Designing an antibody for a helical surface of an AadA domain protein

How does an antibody grip a helical surface where acids and bases sit among small nonpolar side chains? Charged groups give up water reluctantly unless they find a partner, while nonpolar patches need a close fit. That is the problem posed by this target, an adenylyltransferase AadA C-terminal domain-containing protein from Actinomycetes.

The target sequence is: MLADLPHDTRNVLLTLARVWTTLGTGTIVAKDSAADWVLARLAPEHRPVLEFARELYLTTAYADETWPDELKAQVGPHVDEVLTQIRRLHDTLA

The starting antibody Fv is: VH: QVQLVQSGAEVKKPGASVKVSCKASGYTFTSNAMHWVRQAPGQGLEWMGYIYPKTGYTKYNEKFKGKATMTSDTSASTAYMELSSLRSDDTAVYYCAREKYQSGLTLDYWGQGTTVTVSS VL: DIVMTQSPSTLSASVGDRVTITCKASQSVYKYLAWYQQKPGKAPKLLISDASTLASGVPSRFSGSGSGTEFTLTISSLQPDDFATYFCQQYDIFPLTFGQGTKLEIK

Here is the predicted structure of the unmutated complex.
Amino acid sequence: MLADLPHDTRNVLLTLARVWTTLGTGTIVAKDSAADWVLARLAPEHRPVLEFARELYLTTAYADETWPDELKAQVGPHVDEVLTQIRRLHDTLA
Amino acid sequence: QVQLVQSGAEVKKPGASVKVSCKASGYTFTSNAMHWVRQAPGQGLEWMGYIYPKTGYTKYNEKFKGKATMTSDTSASTAYMELSSLRSDDTAVYYCAREKYQSGLTLDYWGQGTTVTVSS
Amino acid sequence: DIVMTQSPSTLSASVGDRVTITCKASQSVYKYLAWYQQKPGKAPKLLISDASTLASGVPSRFSGSGSGTEFTLTISSLQPDDFATYFCQQYDIFPLTFGQGTKLEIK
Repeated sequence: MLADLPHDTRNVLLTLARVWTTLGTGTIVAKDSAADWVLARLAPEHRPVLEFARELYLTTAYADETWPDELKAQVGPHVDEVLTQIRRLHDTLA
Repeated sequence: QVQLVQSGAEVKKPGASVKVSCKASGYTFTSNAMHWVRQAPGQGLEWMGYIYPKTGYTKYNEKFKGKATMTSDTSASTAYMELSSLRSDDTAVYYCAREKYQSGLTLDYWGQGTTVTVSS
Repeated sequence: DIVMTQSPSTLSASVGDRVTITCKASQSVYKYLAWYQQKPGKAPKLLISDASTLASGVPSRFSGSGSGTEFTLTISSLQPDDFATYFCQQYDIFPLTFGQGTKLEIK
């Protein structure tokens, strides 16, 4: 999954959103709905990357996926934050 | 002490535009998203969207896309909302409200509100 | 969009009364529910977050409970300062949505 981040950025981010949503709610939902759920739980600095991924998912073919340079730089920190939250939630369920 | 001070009441004609300001003090303006919420006369509250001043990123309620434009001036610690092509049903009190940092999407401090009246 | 429905729309009560206001969501919002108080001509004030957590400076006579689709705000002994309109707000998912409000009036 994370190894695909450079090539399939929107799908990796949306899959992480689905992982978090499923752990948090016990419900499996569509990628755009998962993004909306996660967006409401992110600090403002981590929302733009996921909002962009959501918009790409709704509007753009995979072959046409491009990212502004300023958002590219925010992908790594976003993934780290989401993984931190997933791990914290998983640990509280144990 | 956190304060949000909004610009004064506006009376406009249909077709005009209005820009409401919200000046923040008592906290780091770029650390929190700023939301806009409207309240039509005798009605409840309706979320319009937010701006994140650190990046200028905006998210709008779909209902207000094309009607509202949210901006900010970080050097003045001020958020703005512009309403275009005003109609009589845009008559409302418009609030800015600060998103509580890392605590869900609750709105912990509100401006005093700006009354916008649109009449022919 | 998640529809938030409050009941009653208007409530008449006396100082010292215990009052309860209900908020229902059209789908589960889990615990992501806030309550606000609004006095005439003033901005809303945050009372409760996470369904039951009092905001700083809010008197302990205010309490919130519930999860999922049904929530309550309770004032255990009504004071003169408590006559206002109360709104619930969900923040489980965007767009943020509010209940239509419950006006609490002096009987």

Nothing here is measured in a lab: every structure and outcome is a computed prediction. Numbering runs sequentially along each chain and follows no antibody scheme. Binder residues always carry the label heavy or light, and unlabelled residues belong to the target.

At the start, heavy Ala33, heavy Tyr52 and heavy Tyr57 cover the stretch around target Pro44 and Pro48, and heavy Glu99 pairs with Arg47. Heavy Leu105 and light Phe94 meet at Ala40, while light Asp92 engages Trp37 and Arg41. This design is our first reference. Each mutant is built on the current reference and replaces it only if predicted to bind better.

What does heavy Y57R/light Y32N mean for binding? Predicted binding is greatly reduced. In the reference, heavy Tyr57 rests against Pro48 and Glu51, and light Tyr32 against Arg41. The mutant cannot be placed reliably on the target. Losing both aromatic faces may be the cause, but their shares cannot be separated.

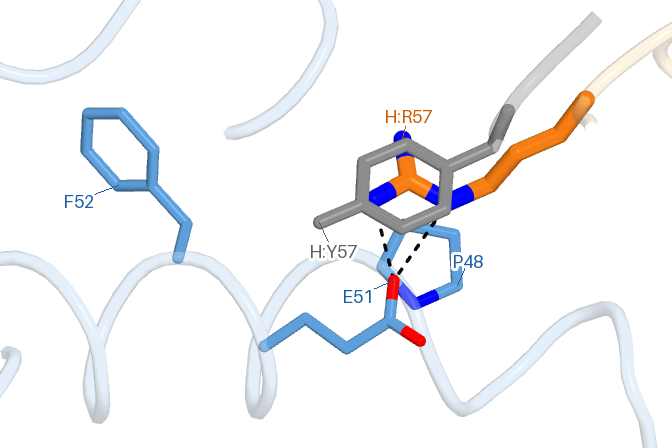
Heavy Y57R is shown with the old side chain gray, the new one orange, and target Pro48, Glu51 and Phe52 blue. Each close-up shows one of several predicted models, with close polar atoms joined by dashes; the text follows the consensus of the predictions, so the two can differ.

Is heavy A33Q/Y50D an improvement over the reference? No, it is predicted to be a large step backward. Heavy Ala33 sits against Pro44 and heavy Tyr50 grazes Arg47. An aspartate might seem a good partner for that arginine, yet no dependable binding mode emerges. Crowding by glutamine and loss of the tyrosine ring are both plausible causes.

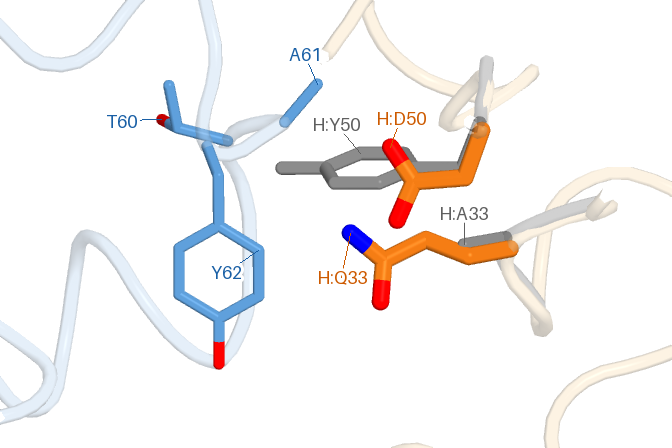
Heavy A33Q/Y50D is shown near target Thr60, Ala61 and Tyr62, with the reference overlaid on the mutant's pose.

What happens to binding if we go with heavy Y52F/light Y30E? It improves greatly in the prediction, and this mutant becomes the reference. Heavy Phe52 keeps the tyrosine's packing against Pro44 and Glu45. In CDR-L1, light Glu30 trades contact with Thr25 for a salt bridge to Arg41, a natural partner for an acid. Elsewhere, heavy Lys59 pairs with Asp36 and heavy Lys65 with Glu55, although heavy Lys59 also nears the positive Arg54 and light Asp92 loses its hydrogen bond to Trp37. Better charge pairing overall probably explains the gain.

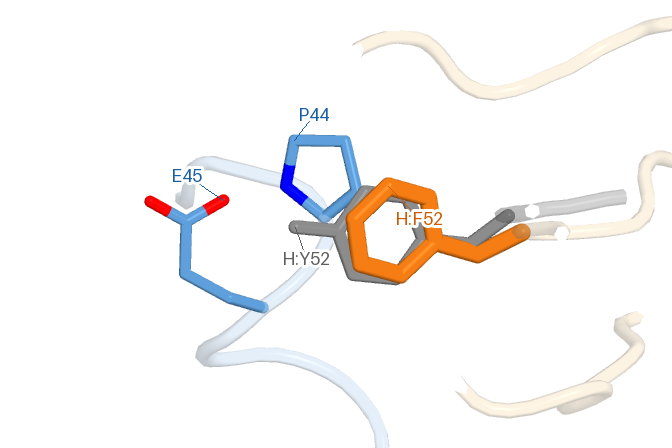
Heavy Y52F is shown beside target Pro44 and Glu45.

How does heavy Y57T/L105R affect binding? Computed binding falls sharply, and the antibody has no settled position. Threonine removes the ring that lies against Pro48 and Glu51, while arginine puts a charge where the CDR-H3 leucine meets Ala40. An alanine methyl group offers nothing to compensate a buried charge, which may be part of the trouble.

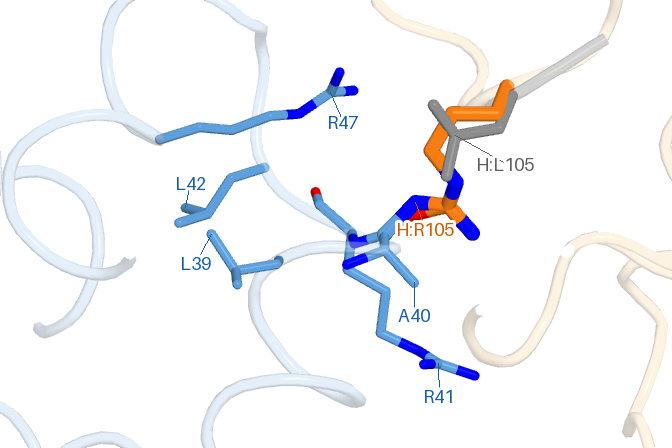
Heavy L105R is shown with target Leu39, Ala40, Arg41, Leu42 and Arg47.

Does heavy Y50W/K59Q improve on the reference? No, the prediction is a step backward. Heavy Trp50 packs against Arg47, which the tyrosine only brushes, and light Phe94 gains a backbone hydrogen bond with Asp36. Heavy Gln59 still touches Glu51 but, being neutral, loses the lysine's salt bridge to Asp36. The added contacts apparently do not repay that loss.

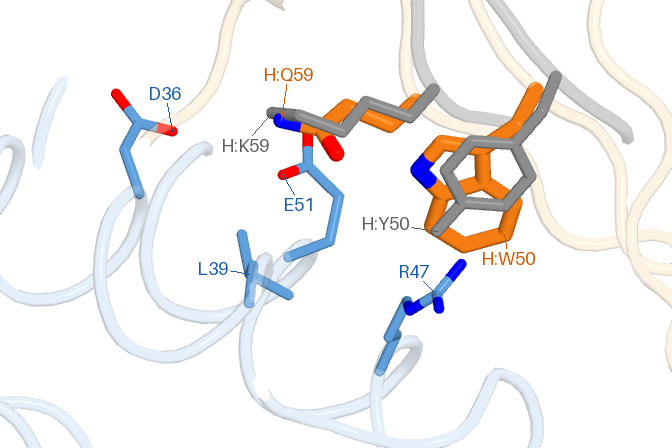
Heavy Y50W/K59Q is shown with target Asp36, Leu39, Arg47 and Glu51.

What happens if we choose heavy F52Y/L105P? Predicted binding is roughly unchanged, so the reference stays. Either ring at heavy position 52 lies against Pro44 and Glu45, and proline keeps the leucine's nonpolar contact with Ala40. Unless opposing effects cancel, the hydroxyl matters little, which hints that the earlier gain owes more to light Glu30.

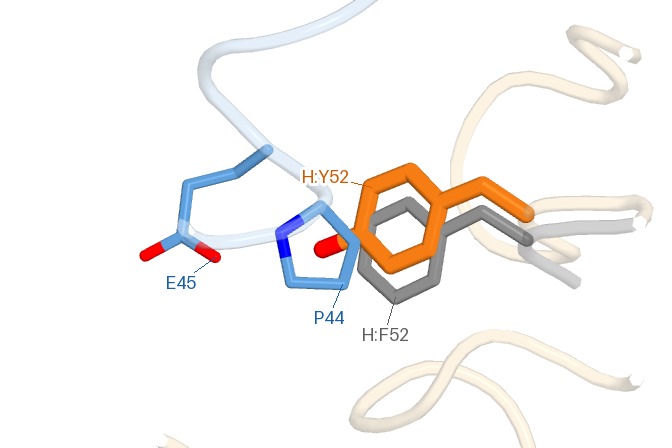
Heavy F52Y is shown beside target Pro44 and Glu45.

What is the consequence of heavy L105F/light D92S? Modelled binding is much reduced. Heavy Phe105 reaches beyond Ala40 to Leu39 and Arg47, and its CDR-H3 neighbours gain contacts too. In CDR-L3, however, serine gives up the aspartate's salt bridge and backbone hydrogen bond to Arg41, and light Ile93 comes away from Asp36 and Trp37. Extra heavy-chain packing seems a poor exchange for the light chain's hold.

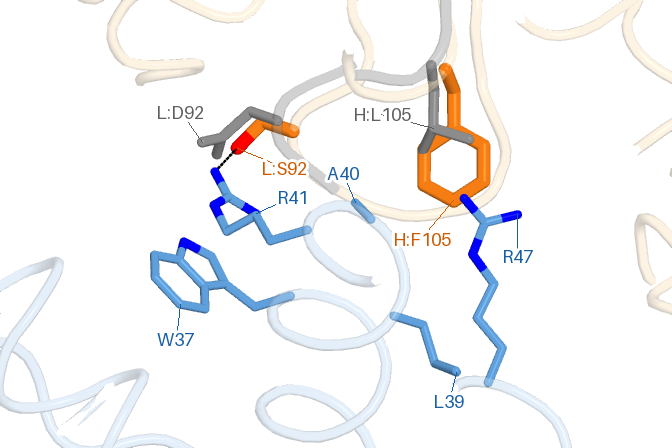
Heavy L105F/light D92S is shown with target Trp37, Leu39, Ala40, Arg41 and Arg47.

Is heavy L105R/light Y91D better than the reference? No, it is predicted to be far worse, with no trustworthy arrangement of the complex. Heavy Leu105 rests on Ala40 and light Tyr91 skims the same residue. Both substitutions bring charge to this small nonpolar spot, where shedding water is likely to be costly.

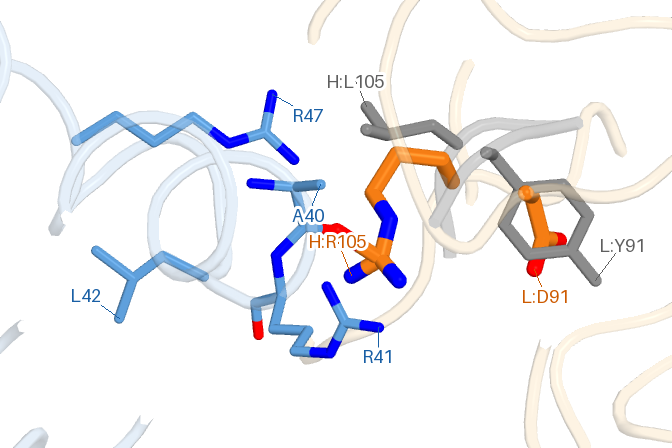
Heavy L105R/light Y91D is shown with target Ala40, Arg41, Leu42 and Arg47.

Where does heavy F52R/Q102Y take binding? It is expected to get much weaker. Heavy Gln102 has no steady target contact to lose, whereas heavy Phe52 covers Pro44 and Glu45. Arginine could in principle pair with that glutamate, but no reliable pose supports the idea. Loss of the ring is the likelier cause, though the new tyrosine may also interfere.

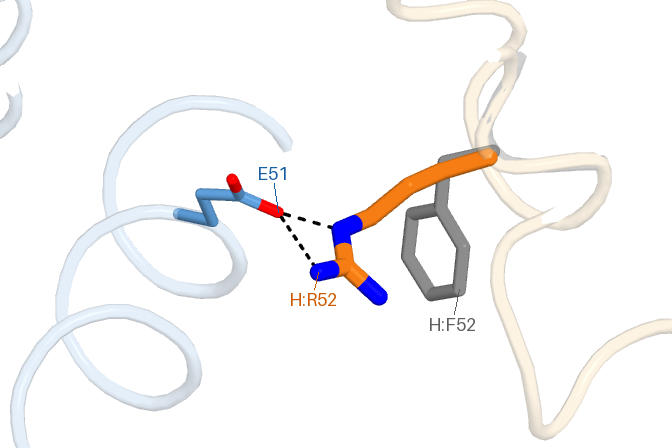
Heavy F52R is shown near target Glu51, with the reference overlaid on the mutant's pose.

What does heavy T55V/light D92E do to binding? Predicted binding is enhanced, and both substitutions pass into the reference. Heavy Val55, like the threonine, only grazes Pro48. Light Glu92 keeps the salt bridge and backbone hydrogen bond to Arg41, and adds packing and a hydrogen bond with Trp37, plausibly because it reaches one methylene farther. Heavy Lys59 also meets Leu39, heavy Glu62 pairs with Arg54, and light Phe94 forms a backbone hydrogen bond with Asp36. The credit belongs to the pair, although the visible change centres on the glutamate.

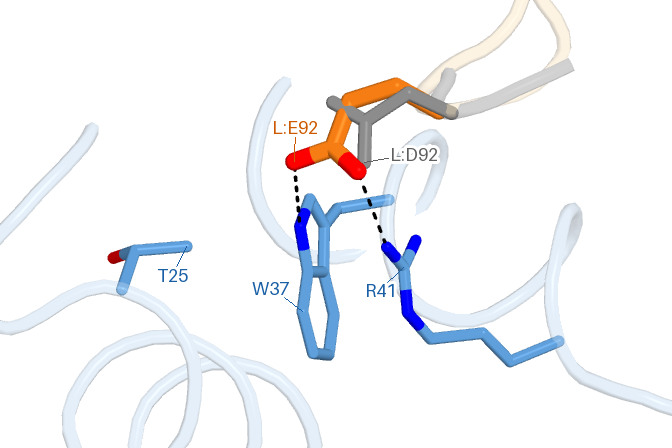
Light D92E is shown with target Thr25, Trp37 and Arg41.

Is heavy F52K/light F94G an improvement? No, the computed result is a large step backward, and the placement becomes uncertain. One ring leaves Pro44 and Glu45, and the other leaves Asp36, Leu39 and Ala40. Lysine adds charge and glycine has no side chain to pack, so both chains probably lose their nonpolar footing.

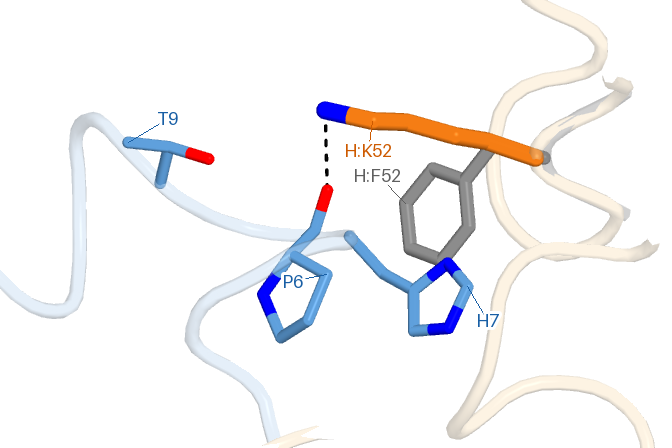
Heavy F52K is shown near target Pro6, His7 and Thr9, with the reference overlaid on the mutant's pose.

What happens with heavy F52N/light E92L? Predicted binding gets far weaker, and no convincing complex forms. Asparagine offers Pro44 a small polar group in place of a ring, while leucine cannot reproduce the glutamate's side-chain bonds to Trp37 and Arg41. Each site appears to receive the chemistry that would suit the other.

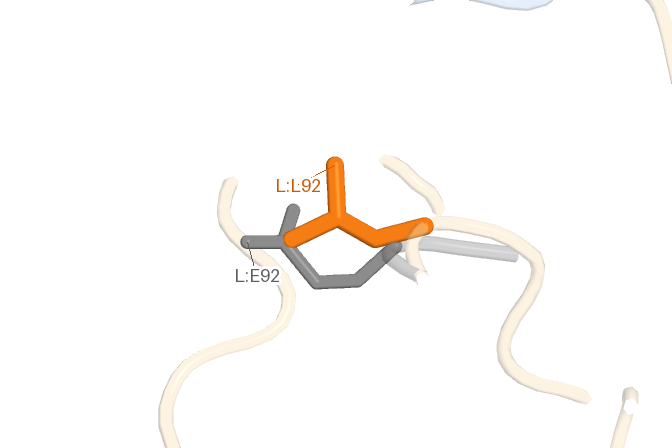
Light E92L is shown with the reference overlaid on the mutant's pose and no target residue near enough to draw.

How does binding respond to heavy F52Y/light F94Y? It is reduced in the prediction. Heavy Tyr52 keeps the contacts with Pro44 and Glu45. Light Tyr94 stays on Leu39 and Ala40 and hydrogen bonds to the Leu39 backbone, but lets go of Asp36. Heavy Lys59 also loses Asp36, Leu39 and Glu51. Since heavy F52Y is tolerated in an earlier mutant, suspicion falls on the light-chain hydroxyl, whose new bond may come at its neighbours' expense.

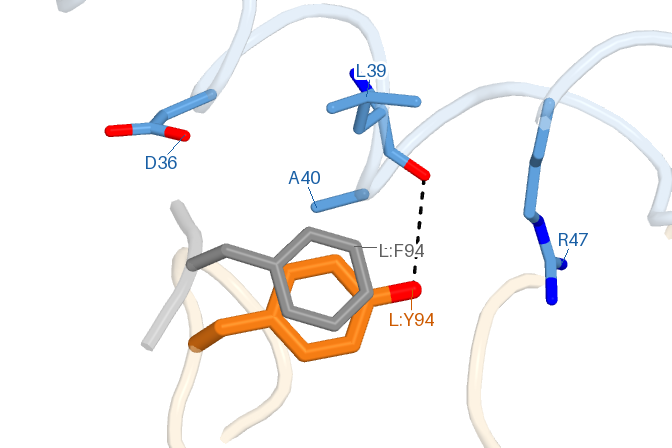
Light F94Y is shown with target Asp36, Leu39, Ala40 and Arg47.

Does heavy E99D/light E92L beat the reference? No, it is predicted to fall far behind, without a well-defined pose. In the reference, these glutamates form salt bridges to Arg47 and Arg41 respectively. Aspartate keeps the charge but shortens the reach, and leucine removes the charge, so the hold on both arginines may suffer.

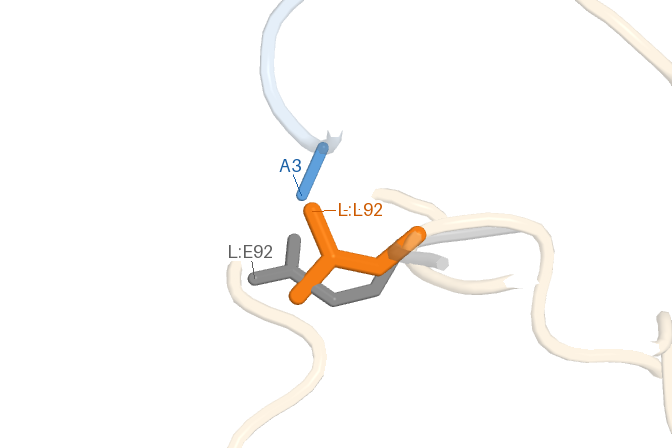
Light E92L is shown near target Ala3, with the reference overlaid on the mutant's pose.

What if we go with light E30Y/E92L? Modelled binding gets weaker. Light Tyr30 returns to Thr25 and light Leu92 retains only the backbone hydrogen bond to Arg41, so neither balances that arginine's charge. The pose shifts: light Tyr32 meets Trp37 and light Tyr91 makes a backbone hydrogen bond to Arg41, while heavy Lys59 loses Asp36, Leu39 and Glu51. Because light E92L still permits a defined complex here, its earlier partners, heavy F52N and heavy E99D, probably contribute to those larger losses.

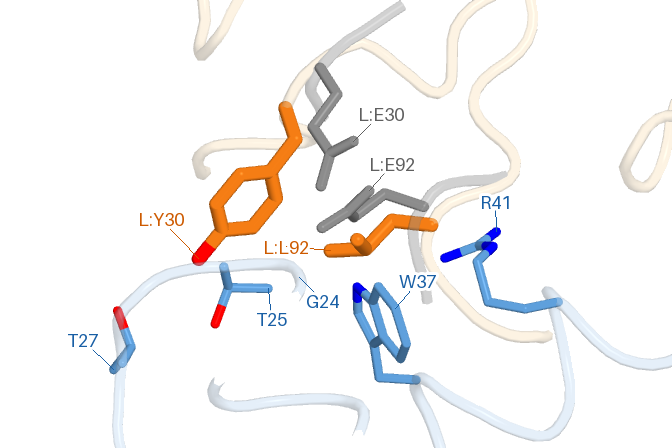
Light E30Y/E92L is shown with target Gly24, Thr25, Thr27, Trp37 and Arg41.

What follows for binding from heavy F52L/Y57S? Predicted binding is enhanced, and this mutant becomes the reference. In CDR-H2, heavy Leu52 keeps Pro44 and exchanges Glu45 for Pro48, while heavy Ser57 stays on Pro48 and releases Glu51. Light Phe94 loses its backbone hydrogen bond with Asp36. A branched nonpolar side chain may fit the prolines better when its neighbour is small, but the contacts do not fully explain the gain.

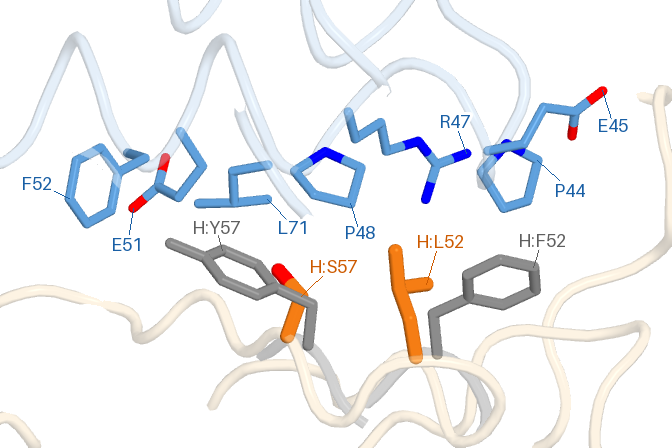
Heavy F52L/Y57S is shown with target residues including Pro44, Glu45, Pro48 and Glu51.

Is heavy L52D/light I93Q an advance on the reference? No, it is a large predicted setback, and the binding mode is unresolved. Heavy Leu52 lies on the prolines and light Ile93 against Asp36 and Trp37. Both replacements are polar and probably less willing to leave water for proline and tryptophan rings.

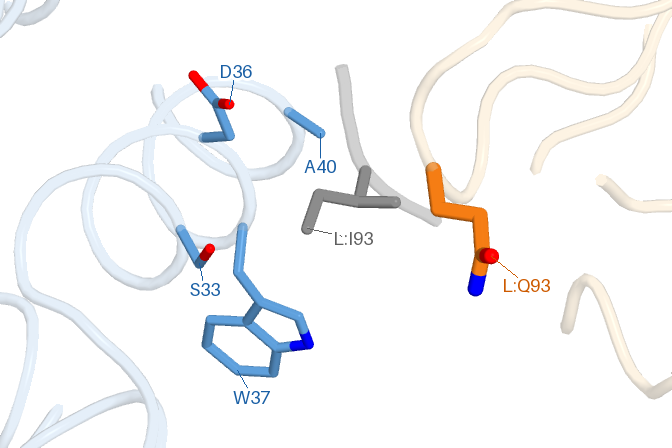
Light I93Q is shown with target Ser33, Asp36, Trp37 and Ala40.

What happens to binding with heavy A33W/light E92S? It is computed to get much weaker. Heavy Ala33 by now only brushes Arg47, whereas tryptophan packs against Arg47 and Pro48 and hydrogen bonds to the Pro44 backbone. Heavy Tyr50 and heavy Leu105 gain contacts, but heavy Leu52 leaves Pro44. Light Ser92 hydrogen bonds to Arg41, yet lacks the salt bridge and the bond to Trp37. Again, added bulk seems unable to make up for the missing acid, and may itself disturb the fit.

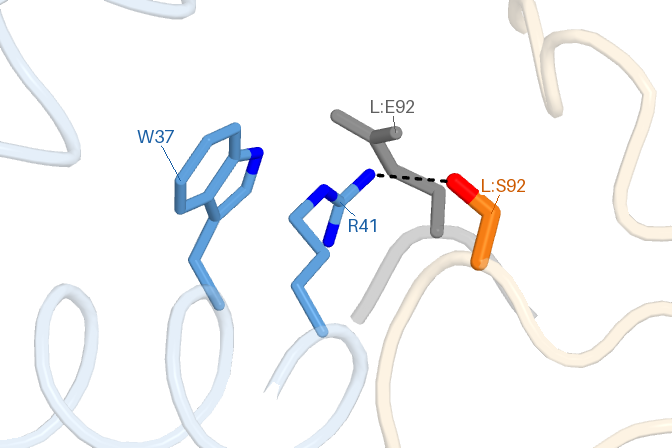
Light E92S is shown with target Trp37 and Arg41.

The best design overall is the reference established by heavy F52L/Y57S. Relative to the start, it carries heavy Y52L/T55V/Y57S and light Y30E/D92E. It is predicted to bind far better, with a confidently modelled interface.

Its sequence is: VH: QVQLVQSGAEVKKPGASVKVSCKASGYTFTSNAMHWVRQAPGQGLEWMGYILPKVGSTKYNEKFKGKATMTSDTSASTAYMELSSLRSDDTAVYYCAREKYQSGLTLDYWGQGTTVTVSS VL: DIVMTQSPSTLSASVGDRVTITCKASQSVEKYLAWYQQKPGKAPKLLISDASTLASGVPSRFSGSGSGTEFTLTISSLQPDDFATYFCQQYEIFPLTFGQGTKLEIK

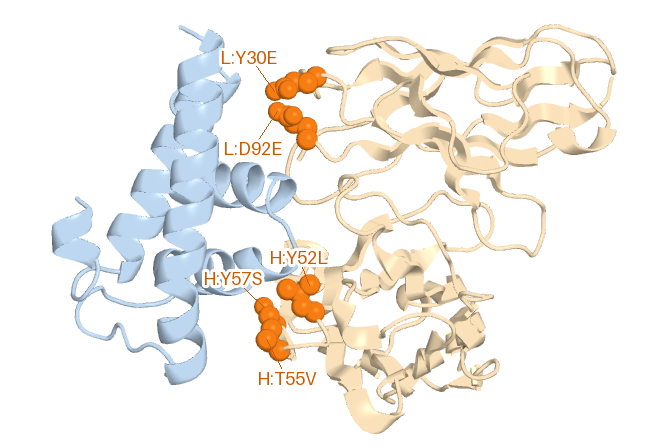
The whole final complex is shown with the target pale blue, the binder pale orange, and side chains that differ from the start as orange spheres.

So what does this target want from a binder? The predictions favor acids facing its arginines: light Glu30 and light Glu92 at Arg41, with the latter also reaching Trp37, and heavy Glu99 at Arg47. They favor a positive heavy Lys59 between Asp36 and Glu51. The framework residues heavy Glu62 and heavy Lys65 add pairings with Arg54 and Glu55, though each also sits near a like charge.

Among those charges, the predictions favor nonpolar packing: heavy Leu52 across Pro44 and Pro48 beside a small heavy Ser57, leucine or perhaps proline at heavy position 105 against Ala40, and light Ile93 and light Phe94 along the helix from Asp36 to Ala40. They disfavor charged or small polar residues at heavy position 52, arginine at heavy position 105, a neutral residue at light position 92, and glycine or tyrosine at light position 94. Because every mutant carries paired substitutions, these preferences remain inferences, but extra bulk never pays here when it comes with the loss of a salt bridge.